The target was an oxidoreductase-like domain-containing protein from Gammaproteobacteria, possibly a single domain of a larger protein. Its site lay across helices that mixed hydrophobic side chains with charged and polar ones.

Target sequence: MKPVRKSTTAAMSELIEQTRLVIPFDAPVASLCNGPCTGCSKKLLDFLDMELEDWESRLQQGEEPKLGDIQKLAKRCKKIYRVLEGNGLISDHLRSQTASGS

The binder began as this 123-residue nanobody (VHH): QLQLVETGGGLVKPGGSLRLSCVVSGFTLSISYMAWVRQAPGKELEWVSSIRPLFNITYYEDSVKGRFTISTDNAKNTLYLQMSSLKPEDTAVYYCARDSGGSRSRRHYYYHWGQGTQVTVSS

In silico complex, binder last:
Amino acid sequence: MKPVRKSTTAAMSELIEQTRLVIPFDAPVASLCNGPCTGCSKKLLDFLDMELEDWESRLQQGEEPKLGDIQKLAKRCKKIYRVLEGNGLISDHLRSQTASGS
Amino acid sequence: QLQLVETGGGLVKPGGSLRLSCVVSGFTLSISYMAWVRQAPGKELEWVSSIRPLFNITYYEDSVKGRFTISTDNAKNTLYLQMSSLKPEDTAVYYCARDSGGSRSRRHYYYHWGQGTQVTVSS
């Protein structure tokens, strides 16, 4: 019988999973770069995708995140979400997600 | 230990209001995907509302839009469903549940449930 998985590992895993459902990592580049000043959305997506992959790898290797690691990543996910929302990249993505609700 | 405990149900007259609470433990509400579902006698489970607290994204079934409000208090690890303008057809056992969220290769499902709280709307 395995011990109950450490709550920080489970929490980090859930944070990563739910973030990948909300953030449009596979949005077409043309939709991310709608003018000379909006290229930051692609950089933010790439940065966050790399950070999530890093944590996925560390969890797979058995590393236990600290509570502070979860708090930092959650804050970053929320901040990036707000930027993407402000750039109009969220509502179309979420609309396509609601069609799978059952 | 993972637990979800619903409270706040009761008997209310049509047009009345109730606030359901779901106190969770053993997981972090703020980063979860949470749902309220209900089951009327002899009927199948019906999804009511969902929330992603981290992003403050809410979803409502059409028949409850404008009458029900889902929310969280993350400091208290508590999920709420504020119900108003209640109708007899809202009579059901209400459950809070964790939602997988689905993926391109998997259908979503509910995977941790509370015991439920009875809501009865009758004159």
């Amino acid at each position: 019988m395995k011990p109950v998985r450490k709550s920080t590992t489970a929490a980090m895993s859930e944070l990563i999973e739910q973030t990948r459902l909300v953030i449009p990592f596979d949005a077409p580049v043309a939709s991310l770069c709608n003018g000379p000043c909006t290229g930051c959305s692609k950089k933010l997506l790439d940065f966050l995708d790399m950070e999530l992959e890093d944590w996925e790898s560390r969890l797979q290797q058995g590393e236990e995140p600290k509570l502070g690691d979860i708090q930092k990543l959650a804050k970053r996910c929320k901040k990036i979400y707000r930027v993407l929302e402000g750039n109009g990249l969220i509502s179309d993505h979420l609309r396509s997600q609601t069609a799978s609700g059952s | 230990q993972l637990q979800l405990v619903e409270t706040g149900g009761g008997l209310v007259k049509p047009g009345g209001s109730l606030r359901l609470s779901c106190v969770v433990s053993g997981f972090t509400l703020s980063i979860s995907y949470m749902a309220w579902v209900r089951q009327a006698p002899g009927k199948e489970l019906e999804w009511v509302s969902s929330i992603r607290p981290l992003f403050n994204i809410t979803y409502y079934e059409d028949s409850v839009k404008g009458r029900f409000t889902i929310s969280t208090d993350n400091a208290k690890n508590t999920l709420y469903l504020q119900m108003s303008s209640l109708k007899p057809e809202d009579t059901a056992v209400y459950y809070c549940a964790r939602d997988s969220g689905g993926s391109r290769s998997r259908r979503h499902y509910y995977y941790h449930w509370g015991q439920g709280t009875q809501v009865t709307v009758s004159s």

Residues were numbered sequentially along each chain, not by an antibody scheme. Each mutant was made from, and compared with, the working design, meaning the best one so far. All structures and binding effects here were computed, not measured.

## Mutant 1: S32G/S100T

Two hydrogen-bonding binder serines were replaced together. Ser32 in CDR1, the first binding loop, had bonded to target Glu14, while Ser100 in CDR3 had made a backbone hydrogen bond with target Gln18. Following S32G/S100T, the binder was predicted to bind less tightly, and the pair was dropped.

The pose shifted, leaving Gly32 only grazing Glu14, and Thr100 only grazing target Glu14 and Glu17. Glycine lacks serine's hydroxyl and threonine adds a branch beside the backbone, so either replacement could have been responsible.

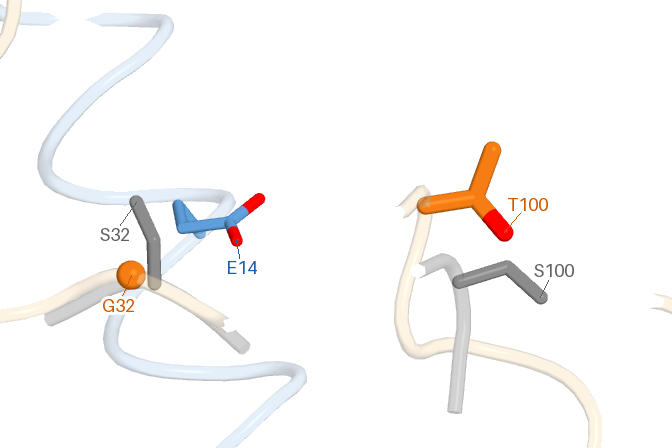
S32G/S100T is shown with target Glu14, with old side chains in gray, new ones in orange and target residues in blue. The close-ups each come from a single predicted structure, whose polar contacts are dashed; a bond that most other predictions lack is treated as absent in the text.

## Mutant 2: F55M

Binder Phe55 in CDR2, here replaced by methionine, had nestled among target Thr19, Val22, Cys77, Lys78 and Tyr81. For F55M, the computed verdict was strongly unfavorable, and phenylalanine stayed.

The mutant could not be placed reliably on the target. Methionine is hydrophobic but slender and flexible, so it probably could not fill this pocket as a broad, rigid ring did.

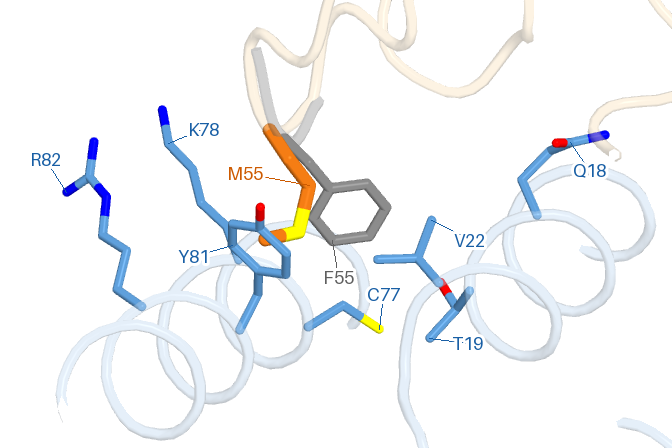
F55M is laid onto the earlier design's pose, among target residues including Thr19, Val22, Cys77, Lys78 and Tyr81.

## Mutant 3: S100R

Binder Ser100, with its backbone hydrogen bond to target Gln18, became arginine. The model estimated that S100R left binding essentially unchanged, so it was not adopted.

Arg100 formed a salt bridge with target Glu17 in place of that bond. The exchange may have been roughly even, since pairing charges also means shedding water and restraining a long side chain.

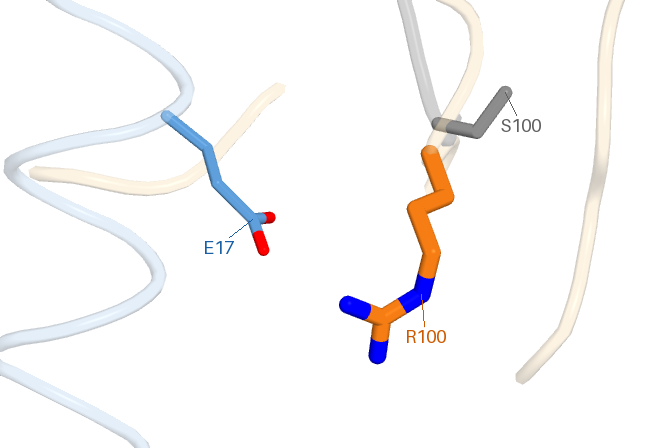
S100R is shown with target Glu17.

## Mutant 4: H108N

Asparagine replaced binder His108, a CDR3 residue that had rested against target Ser102. The predicted affinity of H108N showed no real departure from the working design, which kept its histidine.

Asn108 hydrogen-bonded to target Ser100. Elsewhere, target Gln18 gained a backbone hydrogen bond with binder Ile31 and contact with binder Phe55, but lost its bond to binder Arg52. Ile31 also lost its packing against target Leu15. These gains and losses may have cancelled out.

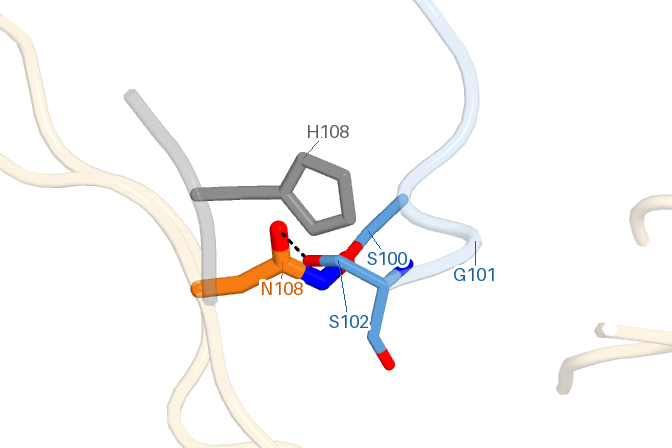
H108N is shown with target Ser100, Gly101 and Ser102.

## Mutant 5: S32R

Binder Ser32, a hydrogen-bond partner of target Glu14, became arginine. S32R was predicted to be highly unfavorable for binding and was discarded.

No dependable pose emerged. Although arginine complements glutamate in charge, this position probably had too little room for so long a side chain.

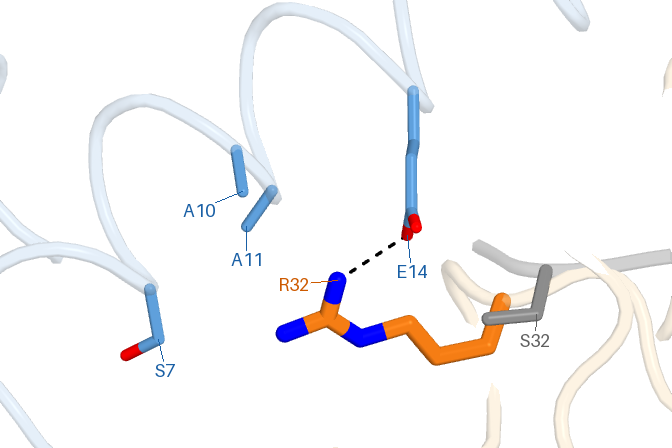
S32R is shown with target Ser7, Ala10, Ala11 and Glu14.

## Mutant 6: Y33H

Histidine replaced binder Tyr33 in CDR1, which had only brushed target Glu14 and Gln18. The Y33H mutant was expected to bind about as well as the working design, and tyrosine was retained.

His33 brushed the same two residues, suggesting that neither ring contributed much to the interface.

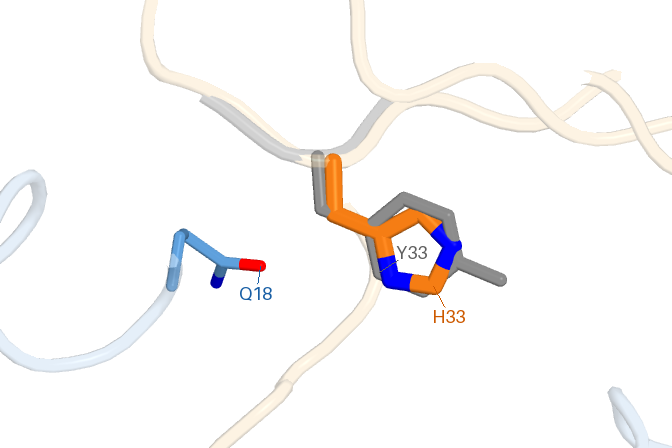
Y33H is shown with target Gln18.

## Mutant 7: G101P

Binder Gly101 in CDR3, in faint contact with target Leu21, became proline. After G101P, the binder was predicted to hold the target more tightly, and this mutant became the working design.

The pose shifted, and Pro101 settled against target Glu14 and Glu17, while binder Arg104 gained packing against Leu21. Binder Ile31, Arg52 and Phe55 changed contacts just as they had with the neutral H108N, so that rearrangement alone was an unlikely explanation. More plausibly, proline's ring supplied contact surface while stiffening the loop.

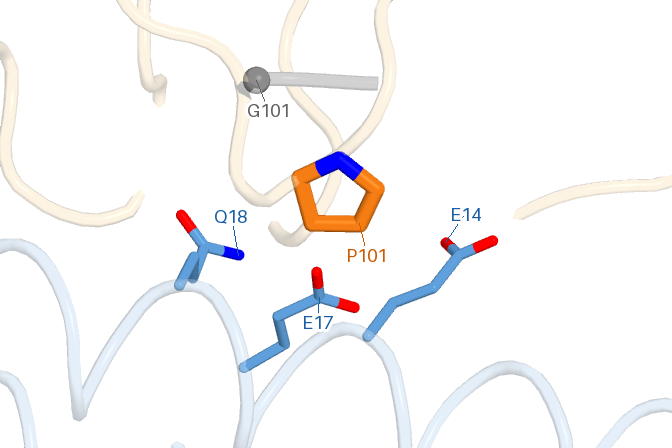
G101P is shown with target Glu14, Glu17 and Gln18, with the old binder laid onto the new pose.

## Mutant 8: R52F/R106Q

Two binder arginines were replaced. Arg52 in CDR2 by then only skimmed target Gln18, Leu21 and Val22, while Arg106 in CDR3 lay against target Ser100 and Gly101. The modelled verdict on R52F/R106Q was strongly unfavorable, and both arginines stayed.

The complex had no trustworthy pose. Two positive charges had gone and a rigid ring had arrived, and this mutant alone could not separate their effects.

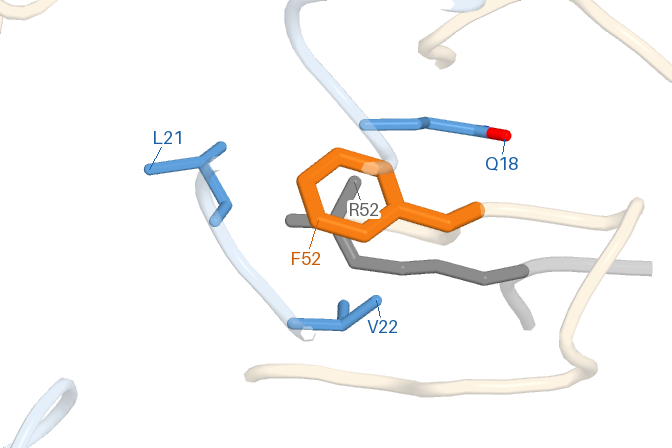
The R52F replacement is shown with target Gln18, Leu21 and Val22.

## Mutant 9: F55L

Leucine replaced binder Phe55, now surrounded by target Gln18, Thr19, Val22, Cys77, Lys78 and Tyr81. The model estimated that F55L greatly diminished binding, so it was set aside.

As with methionine, the binder's placement became uncertain. Two hydrophobic substitutes had fared badly, suggesting that the pocket needed the size and flat shape of an aromatic ring.

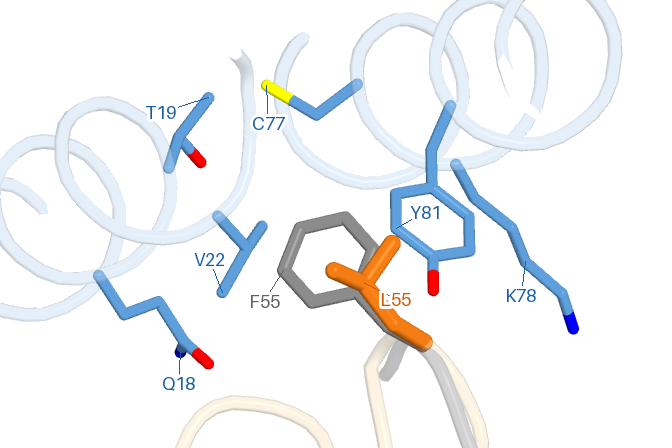
F55L is laid onto the earlier design's pose, with target Gln18, Thr19, Val22, Cys77, Lys78 and Tyr81.

## Mutant 10: G102T/S105G

Both replacements fell in the binder's CDR3, where Gly102 had lightly touched target Glu17 and Leu21, and Ser105 had no lasting target contact. In predicted affinity, G102T/S105G was an improvement over the working design, and both were carried forward.

Thr102 packed against Glu17, and Gly105 came just within reach of target Gln97 and Thr98. Threonine may have added useful surface, or glycine may have eased a turn in the loop, but neither could be credited alone.

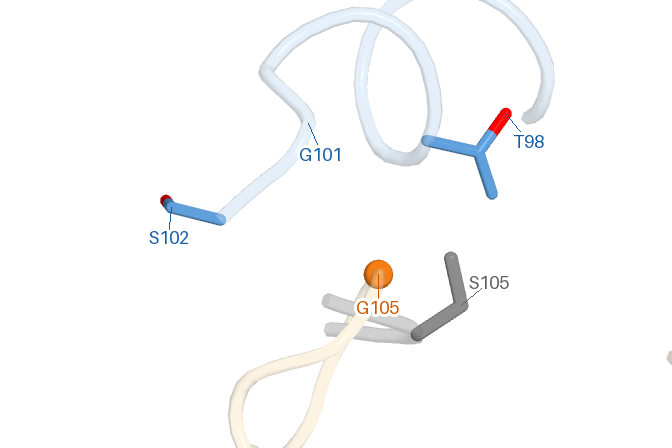
The S105G replacement is shown with target Thr98, Gly101 and Ser102.

## Mutant 11: T28I

Binder Thr28 in CDR1, which had no consistent contact with the target, became isoleucine. T28I was computed to be favorable for binding and joined the working design.

Ile28 lightly touched target Ala11, Leu67 and Ile70, and binder Ile31 regained its packing against target Leu15. A nonpolar side chain likely suited this hydrophobic patch better than threonine's hydroxyl, and may have helped seat the rest of CDR1.

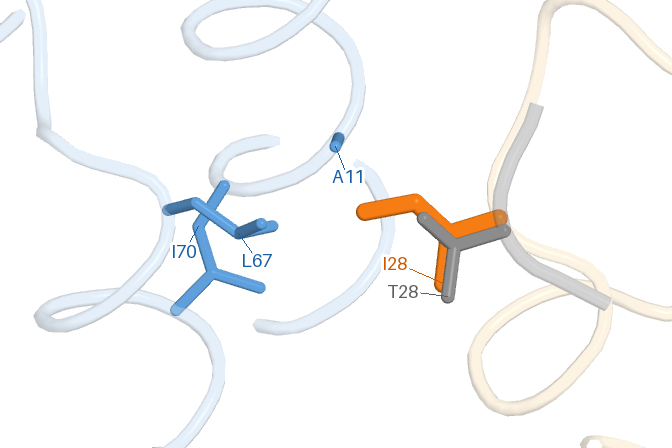
T28I is shown with target Ala11, Leu67 and Ile70.

## Mutant 12: P101G

Binder Pro101, lying against target Glu14 and Glu17, was returned to glycine. Following P101G, the binder was expected to bind far less tightly, so proline remained.

Gly101 held no stable target contact, and the pose moved. Packing was also lost between binder Phe55 and target Lys78, and between binder Arg104 and target Gln97. These wider losses supported the idea that proline helped position the whole binder.

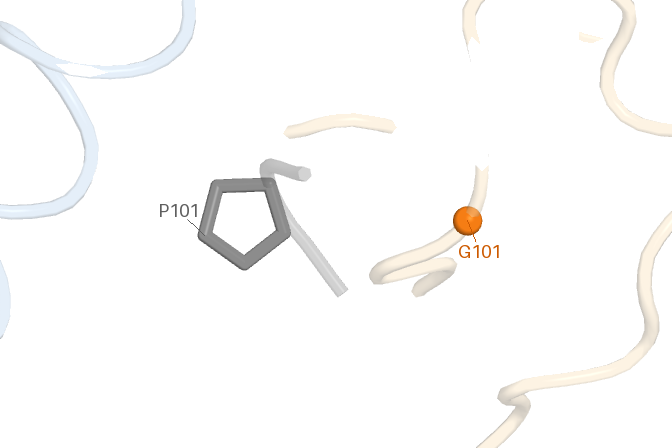
P101G is shown with the old binder laid onto the new pose and no target residue close enough to draw.

## Mutant 13: R52F

Phenylalanine replaced binder Arg52 again, this time alone. The arginine had still made only glancing contact with target Gln18, Leu21 and Val22. For R52F, the predicted verdict was strongly unfavorable, and it was not kept.

Again there was no reliable pose, so R52F did not need R106Q to do harm. Arginine's light contacts did not explain so large a loss, though its charge or flexibility may have mattered.

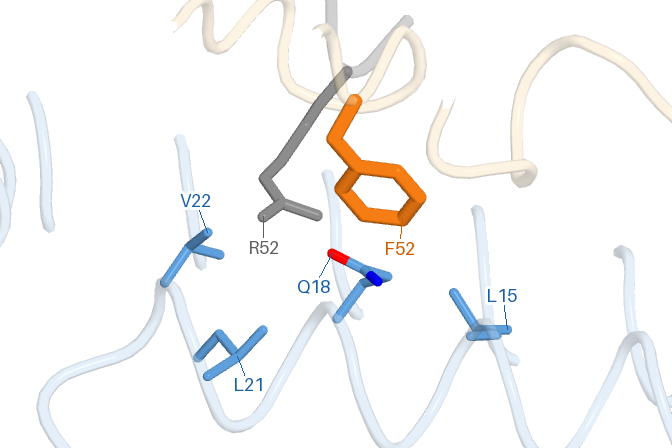
R52F is shown with target Leu15, Gln18, Leu21 and Val22.

## Mutant 14: T102S

Binder Thr102, by then only grazing target Glu17 and Leu21, became serine. By the model's estimate, T102S made little difference to binding, and threonine stayed.

The serine kept both light contacts, although binder Arg104 lost its packing against target Gln97. Neither that contact nor threonine's methyl group appeared essential.

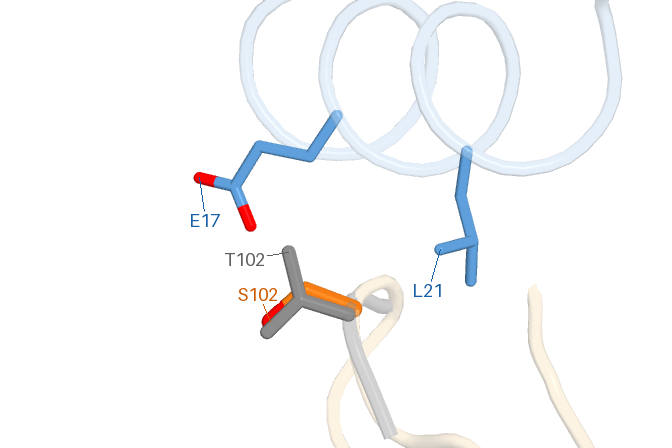
T102S is shown with target Glu17 and Leu21.

## Mutant 15: S32T/S103E

Binder Ser32, now only brushing target Glu14 and Gln18, was replaced together with Ser103 in CDR3, which skimmed target Leu21. The computed affinity of S32T/S103E marked a decline from the working design, and neither replacement was adopted.

Thr32 kept the same faint contacts, Glu103 made no lasting ones, and binder Ile31 lost its packing against target Leu15. The added methyl may have disturbed CDR1, or the new negative charge may have been repelled by the target's glutamates.

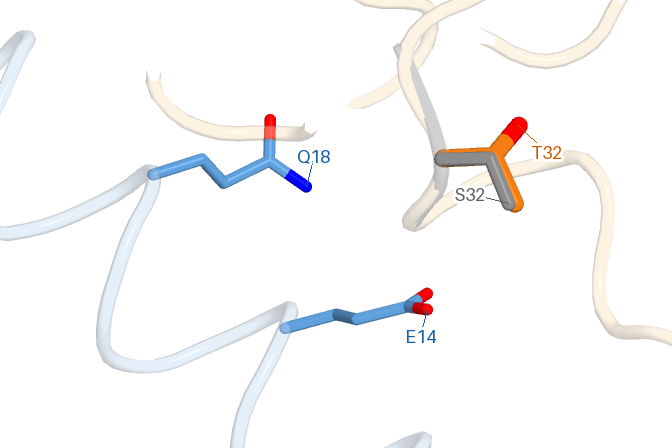
The S32T replacement is shown with target Glu14 and Gln18.

## Mutant 16: L54Q

Glutamine replaced binder Leu54 in CDR2, which had leaned on target Ala74 and Lys78. The L54Q mutant was predicted to bind far less tightly than the working design, which kept its leucine.

Gln54 packed against target Leu15 and Ala74 and hydrogen-bonded to the backbone of Ala74. However, the pose shifted, and binder Phe55 lost its packing against Lys78. The new bond probably could not repay the cost of putting a polar amide into a hydrophobic contact.

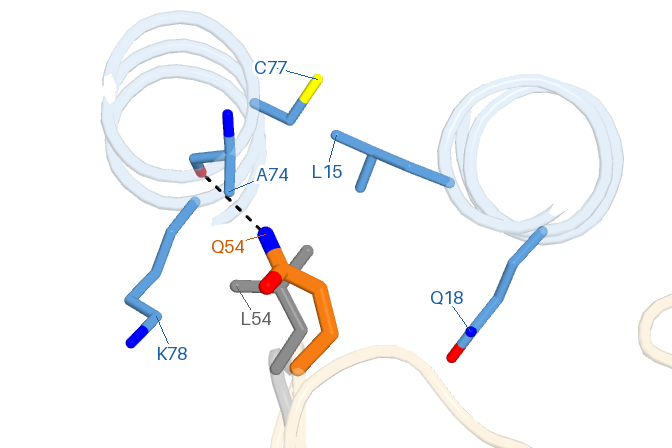
L54Q is shown with target Leu15, Gln18, Ala74, Cys77 and Lys78.

## The resulting design

The best design carried T28I/G101P/G102T/S105G. It was predicted to bind far better than the starting nanobody, and its interface was modelled with confidence.

Final sequence: QLQLVETGGGLVKPGGSLRLSCVVSGFILSISYMAWVRQAPGKELEWVSSIRPLFNITYYEDSVKGRFTISTDNAKNTLYLQMSSLKPEDTAVYYCARDSPTSRGRRHYYYHWGQGTQVTVSS

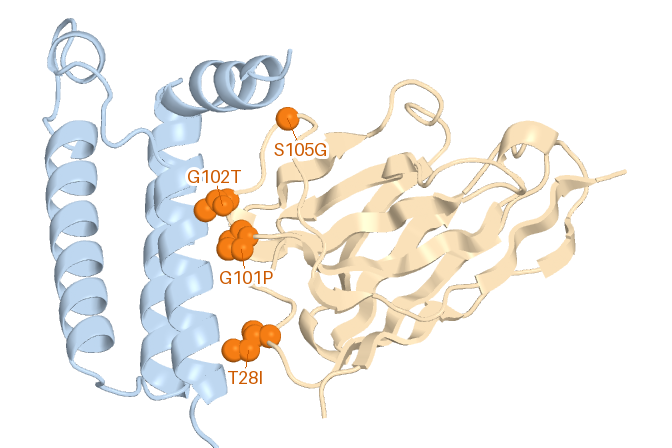
The whole final complex is shown with the target in pale blue, the binder in pale orange and the side chains that differ from the start as orange spheres.

## What the target wanted

The predictions favored a hydrophobic anchor in the binder's CDR2: aromatic Phe55 among target Gln18, Val22, Cys77, Lys78 and Tyr81, with nonpolar Leu54 against target Ala74 and Lys78. Binder Ile31 and Ile57 extended the packing, while binder Arg98 and Tyr111 held target Glu14 by a salt bridge and a hydrogen bond, although these four were never varied.

Elsewhere on the binder, the predictions favored rigid proline at 101, hydrophobic isoleucine at 28, and Thr102 together with Gly105, with serine serving about as well at 102. They also favored keeping Arg52 and the small Ser32, while the single replacements at 33, 100 and 108 changed little.

They argued against methionine or leucine at 55, glutamine at 54, phenylalanine at 52, arginine at 32 and glycine at 101, and against the pairs S32G/S100T and S32T/S103E. Overall, they rewarded well-fitted packing and an apparently well-shaped CDR3 more than a new salt bridge or hydrogen bond alone.